# Mutating a minibinder against a RelE/ParE family toxin

A phenylalanine sits in a loop of the target, a type II toxin-antitoxin system RelE/ParE family toxin, beside strands bearing both hydrophobic and charged side chains. A 92-residue minibinder was modelled against this site, facing it with its third and fourth helices.

Target sequence: MDIKFRDTLLADLYTGKSVADKRFKSNKRLIEKYVKTVNKLKYATRIEDLFRLNSLNYEKLIGDRAGFSSVRIDDKYRLIFEEVADPETQQVILLFLEEISNHYS

Starting binder: MPSAAEYFIEQFVRLAAALGLSEEEARKRAEEIVKRLREAKAKGASLSELIKLLYYGSYDFFDKAPKSYNARMQLRDFLKEAAKRIREIVDD

Computed backbone of the complex, before any changes:
């Protein structure tokens, strides 16, 4: 599925550029887990392929966050994204990566 | 009654103003988006390709908006509604 980054932090982490964000600065293992997570989204053919990847813990968010989804990066962080679907076929055509969120927030 | 394209442009400008962005720059961007969608349709672009163009053009402009949850939700809701009407927007 096509991937688009909402901001430069998410893109820089994926491409290996230096970042100032203290959560990731000098945390090579966390950056590697983030990159692996994005690759699992990128190489999935359909959104349903994510449901079987237990390590992702795919969730559709509800309530005040309806319309966003999340997958697990590690025990602490999740990747929040918007699923953009074709309104006629309902097939997801683009994943718009929004932010990295603390798992407990 | 405004056309679907005129309605899209007006709502894009209203959202930009609500998020503290220039109305003049927003109008120019919205008009450019409509033009690019119509050109792509004329070249045989699929509905999926048109939706991606809509999202990329809009998010590129709104990247400078506040990153608050409410701002992101307003932008998301606007784009979902625009995507549902994209065939009407590209028709004259």
């Amino acid at each position: 599925m096509d991937i688009k980054f909402r901001d430069t932090l998410l893109a820089d982490l994926y491409t290996g550029k230096s970042v100032a964000d203290k959560r990731f600065k000098s945390n090579k293992r966390l950056i590697e887990k983030y990159v692996k997570t994005v690759n699992k989204l990128k190489y999935a053919t359909r959104i349903e392929d994510l449901f079987r990847l237990n390590s992702l813990n795919y969730e559709k968010l509800i309530g005040d966050r309806a319309g966003f989804s999340s997958v697990r990066i590690d025990d602490k962080y999740r990747l929040i994204f918007e699923e953009v679907a074709d309104p006629e076929t309902q097939q997801v055509i683009l994943l718009f990566l929004e932010e990295i969120s603390n798992h407990y927030s | 009654m405004p056309s679907a394209a005129e309605y899209f442009i007006e709502q894009f400008v209203r959202l930009a103003a609500a998020l503290g962005l220039s109305e003049e720059e927003a109008r120019k961007r919205a008009e450019e988006i409509v033009k690019r969608l119509r050109e792509a349709k004329a070249k045989g672009a699929s509905l999926s390709e048109l939706i991606k163009l809509l999202y990329y053009g809009s998010y590129d402009f709104f990247d400078k908006a506040p990153k608050s949850y409410n701002a992101r939700m307003q932008l998301r809701d606007f784009l979902k509604e625009a995507a549902k009407r994209i065939r009407e927007i590209v028709d004259d």

All structures and outcomes here were computed from a model and, though plausible, remain untested. Each mutant was compared with the reference, the best design up to that point. Residues belong to the binder unless marked as the target's.

## 1. Y69L

Y69L left predicted affinity about the same. On helix 4, Y69 had touched target D64, R65 and F68 and hydrogen-bonded to the backbone of that aspartate. Leucine kept only target R65 and F68, suggesting that the hydrogen bond was dispensable.

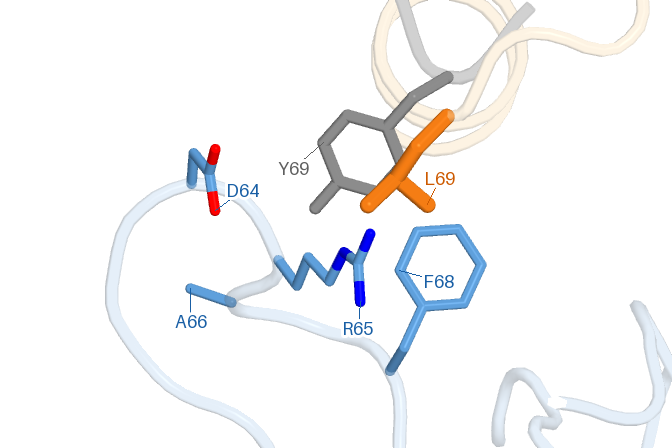
Y69L, with the old side chain gray, the new one orange, and target D64, R65, A66 and F68 blue. These views use one predicted model apiece and draw its polar contacts as dashes; the text follows the consensus of the predictions, so the two can differ.

## 2. R76K

R76K was predicted to bind about as well as the reference. Arginine, on helix 4, had rested against target G67 and E82. Lysine preserved those contacts and the positive charge, and also reached target F68, with no evident benefit.

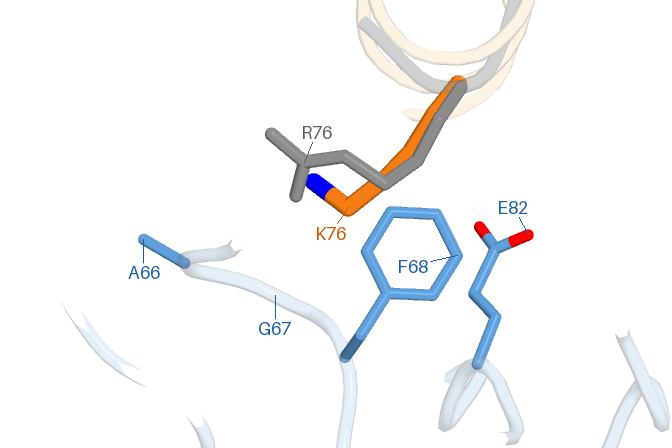
R76K beside target A66, G67, F68 and E82.

## 3. I51L/R76W

I51L/R76W was predicted to bind more weakly. I51, on helix 3, had nestled against target D86, P87 and I93, and R76 against target G67 and E82. The mutant could not be placed reliably on the target, and neither mutation could be blamed alone.

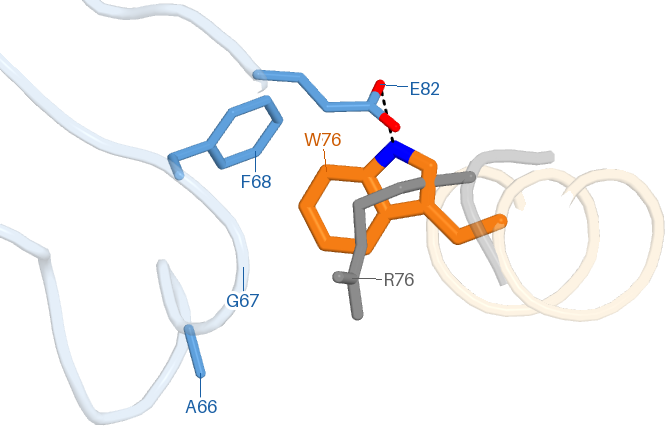
R76W with target A66, G67, F68 and E82.

## 4. I51A/R87Q

Predicted affinity fell with I51A/R87Q. Alanine removed most of the side chain that had met target D86, P87 and I93, while glutamine removed the charge behind helix 4's salt bridge to target E88. Either loss could have mattered, but the modelled complex was too uncertain to interpret.

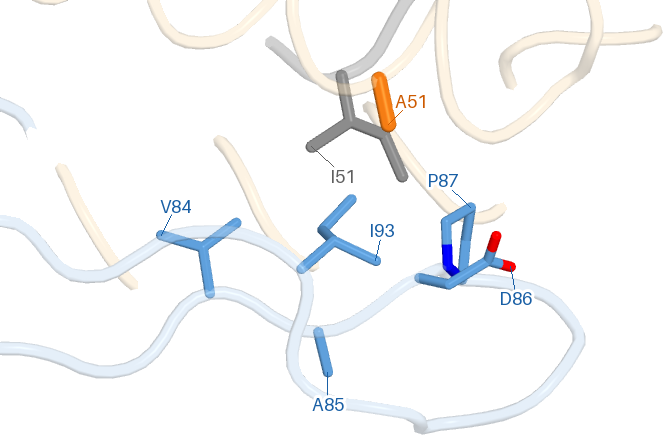
I51A near target V84, D86, P87 and I93.

## 5. Y56R

Computed binding went down with Y56R. The helix 3 tyrosine had lain against target K4 and L94, whereas arginine only grazed the lysine. Lost packing, along with a positive charge placed near another, may explain the decline.

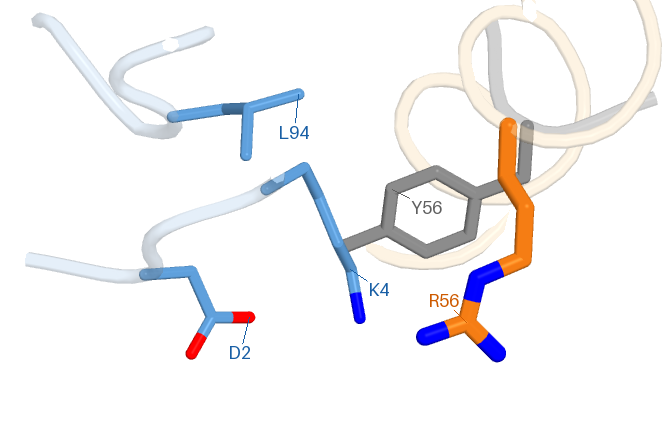
Y56R alongside target D2, K4 and L94.

## 6. Y69R

Y69R made little difference to predicted affinity. Arginine gave up tyrosine's contacts with target D64 and F68 and formed a salt bridge to target E99, but lay against the like-charged target R65. The gains and costs plausibly cancelled.

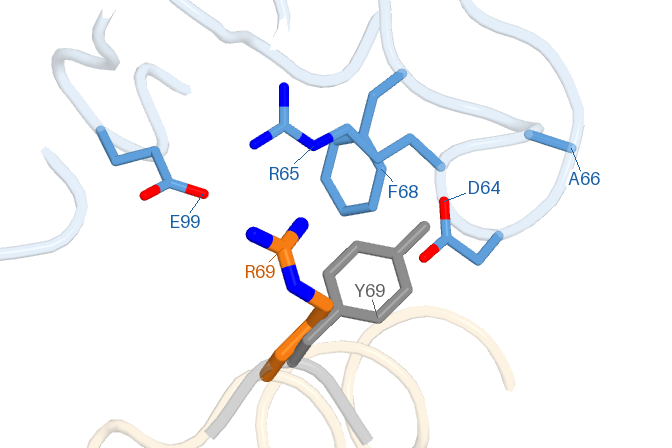
Y69R among target D64, R65, F68 and E99.

## 7. R76E

R76E was predicted to bind far worse. Arginine had touched target G67 and E82, so reversing its charge may have set two carboxylates against each other. No dependable binding arrangement emerged to confirm this.

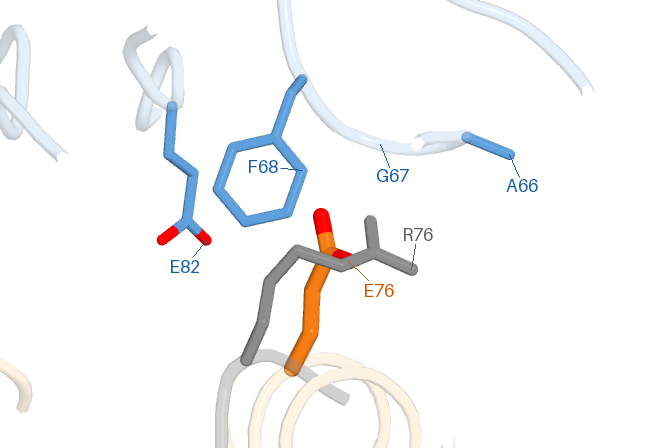
R76E near target G67, F68 and E82.

## 8. Y69W

Predicted affinity rose sharply with Y69W, which became the reference. Tryptophan lost the hydrogen bond to target D64, kept target R65 and F68, and extended to target I80. Its broad ring probably covered this partly hydrophobic patch better than tyrosine, leucine or arginine had. Elsewhere, D63 gained a salt bridge to target R6, and M73 shifted from target F68 to target D64.

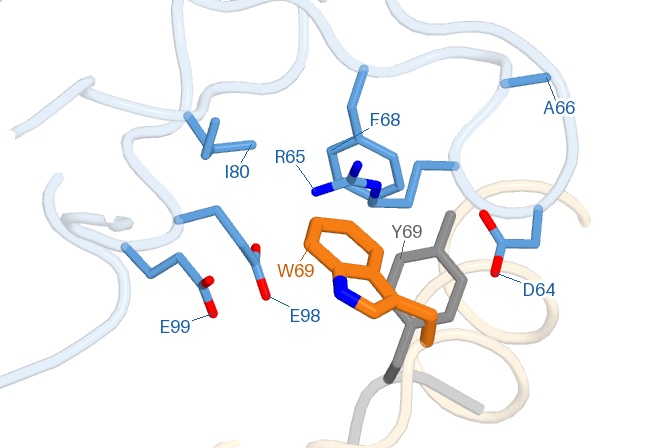
Y69W with target D64, R65, F68 and I80.

## 9. R76S

R76S was predicted to bind more tightly and was carried forward with Y69W. In the reference, arginine had touched target F68 and E82 and hydrogen-bonded to the backbone of target A66. Serine stayed against target F68 and hydrogen-bonded to target E82 instead. The smaller residue may have let the helices settle, since Y55 gained target F96 and M73 gained target R65 and A66, although D63 lost its salt bridge.

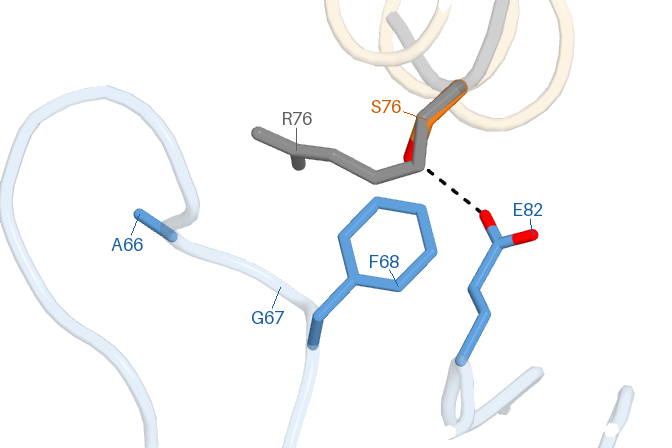
R76S beside target A66, F68 and E82.

## 10. Y59L

Computed binding dropped steeply with Y59L. On helix 3, Y59 had pressed against target R6 and F96 and hydrogen-bonded to target E82. Leucine touched target K4 and F96 but offered neither ring nor hydroxyl. New salt bridges, from D60 to target K4 and from K80 to target E82, apparently could not compensate.

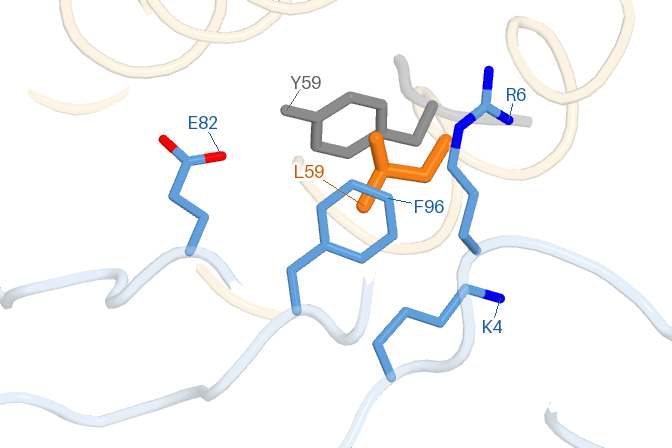
Y59L among target K4, R6, E82 and F96.

## 11. L47A

With L47A, predicted affinity was essentially unchanged. Leucine, on helix 3, had leaned on target E88, while alanine merely brushed target D86. This contact seemed to contribute little, and the reference stayed.

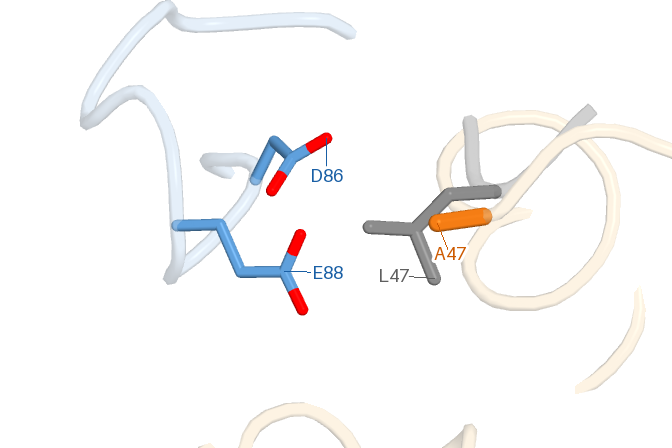
L47A near target D86 and E88.

## 12. W69D

W69D was predicted to bind far more weakly. Aspartate formed a salt bridge with target R65, but lost tryptophan's contacts with target F68 and I80 and approached the negative target E99. The ion pair appeared a poor substitute for hydrophobic packing.

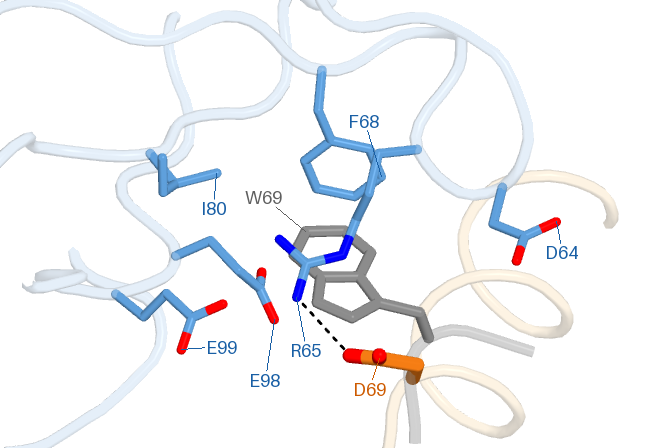
W69D with target R65, F68, I80 and E99.

## 13. K80W

Predicted affinity was lower for K80W. The helix 4 lysine had only skimmed target A66 and G67. Tryptophan lay against target A85 and P87, while Y55 lost target F96. The added packing brought no net gain, and the contacts gave no clear reason.

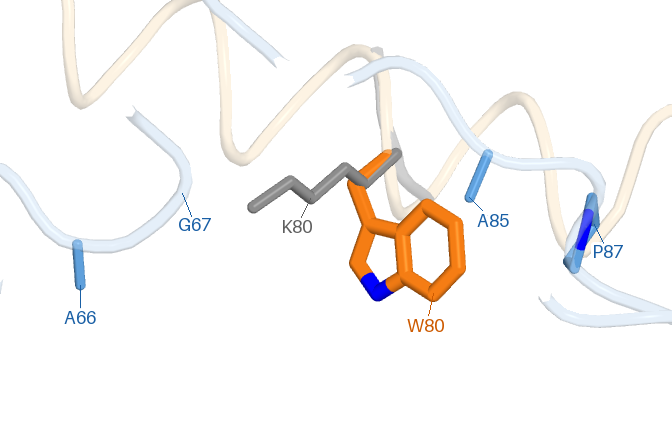
K80W with target A66, G67, A85 and P87.

## 14. Y59Q

Y59Q was predicted to bind worse. Glutamine kept contact with target F96 and hydrogen-bonded to target R6, but lacked tyrosine's bond to target E82. Together with the leucine result, this suggested that the position benefits from a ring and a polar tip combined.

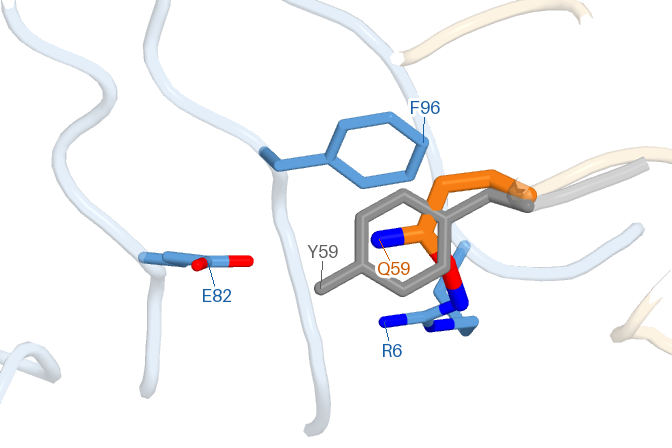
Y59Q beside target R6, E82 and F96.

## 15. K80I

K80I lowered computed binding. Lysine's faint contacts with target A66 and G67 vanished, and isoleucine found no lasting partner. Since both hydrophobic replacements fared worse, lysine's charge may help at a distance near this acidic part of the target.

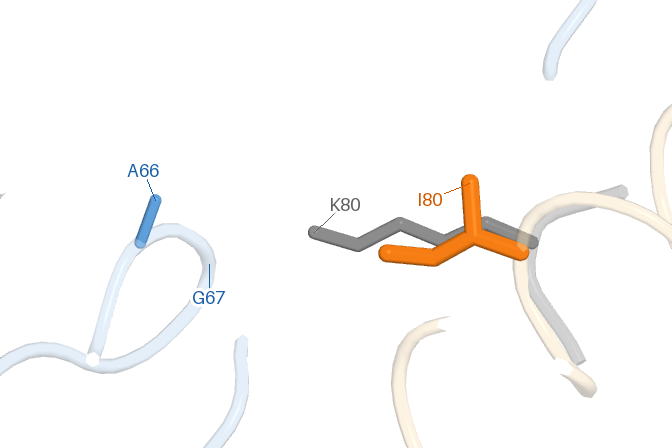
K80I near target A66 and G67.

## 16. Y56E/A83V

Predicted affinity fell for Y56E/A83V. Glutamate formed a salt bridge to target K4 but abandoned tyrosine's contacts with target L94 and F96. On helix 4, valine met target P87 more fully than alanine had. However, I51 lost that proline, and S48 and K52 lost target I93. Helix 3 may have been unseated, by either mutation or both.

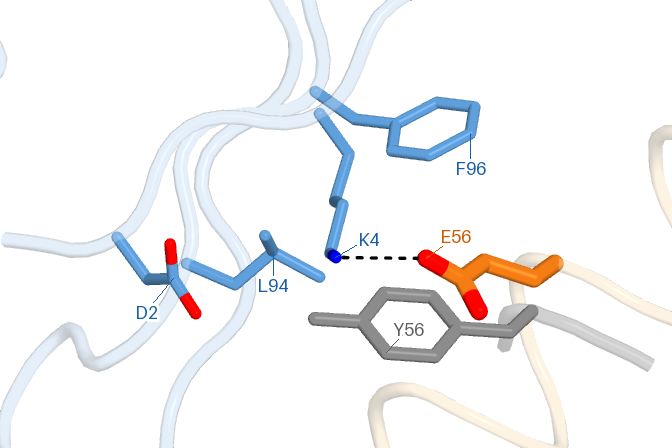
Y56E alongside target D2, K4, L94 and F96.

## 17. K52M/R72E

K52M/R72E had much lower predicted affinity. K52 on helix 3 had formed a salt bridge with target D2, as had R72 on helix 4 with target E98 and E99. Removing one charge and reversing the other probably spoiled this pairing, though the mutant's placement was uncertain and the two effects could not be separated.

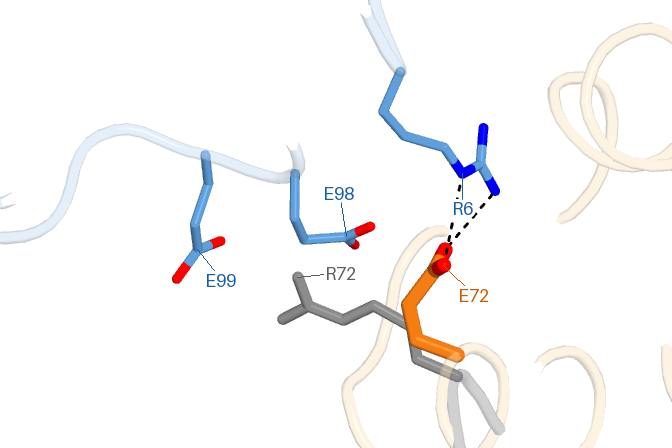
R72E with target R6, E98 and E99.

## 18. Y56Q/D63P

Y56Q/D63P was predicted to bind better and became the reference. Glutamine only grazed target K4 and F96, where tyrosine had packed against these and target L94. Loop residue 63 hardly touched target R6 before or after.

The new contacts arose nearby: the F62 backbone hydrogen-bonded to target R6, and K64 touched that arginine and formed a salt bridge with target D7. K67 also no longer sat near the like-charged target R6. Proline may have favored a better-fitting loop shape, but neither mutation was tested alone.

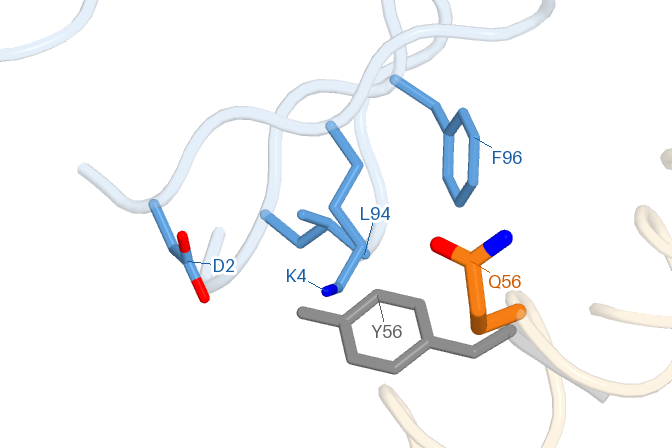
Y56Q beside target D2, K4, L94 and F96.

## What the target wants from a binder

The best design, Y56Q/D63P/Y69W/R76S, was predicted to bind far more tightly than the start.

Final binder: MPSAAEYFIEQFVRLAAALGLSEEEARKRAEEIVKRLREAKAKGASLSELIKLLYQGSYDFFPKAPKSWNARMQLSDFLKEAAKRIREIVDD

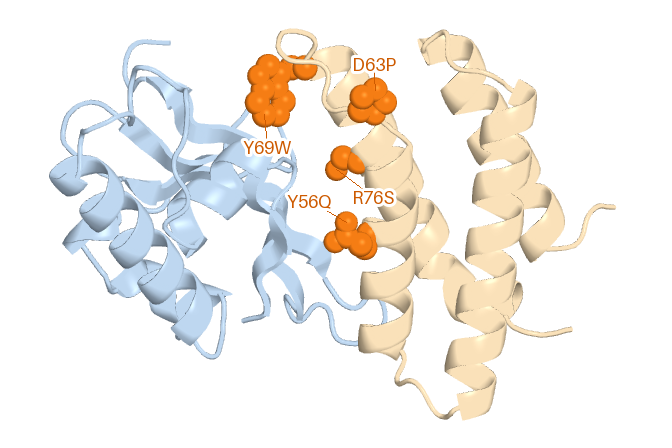
The final complex, with the target pale blue, the binder pale orange and the mutated side chains as orange spheres.

The predictions favor two aromatic anchors: tryptophan at 69, against target R65, F68 and I80, and tyrosine at 59, spanning target R6, F96 and E82. At 76 they favor serine, small and able to hydrogen-bond to target E82. Glutamine at 56 and proline at 63 are favored as a pair, with the loop engaging target R6 and D7.

Around these, the modelled interface uses I51 and Y55 to cover hydrophobic target residues, and positive charges at 52, 72 and 87 to meet target D2, E98, E99 and E88. None of these positions was mutated alone, so their individual worth is less certain.

The predictions argue against acidic residues at 69 or 76, leucine or glutamine at 59, arginine at 56, and hydrophobic replacements for K80. A new salt bridge or a bulkier side chain did not reliably raise predicted affinity, especially when existing packing was lost.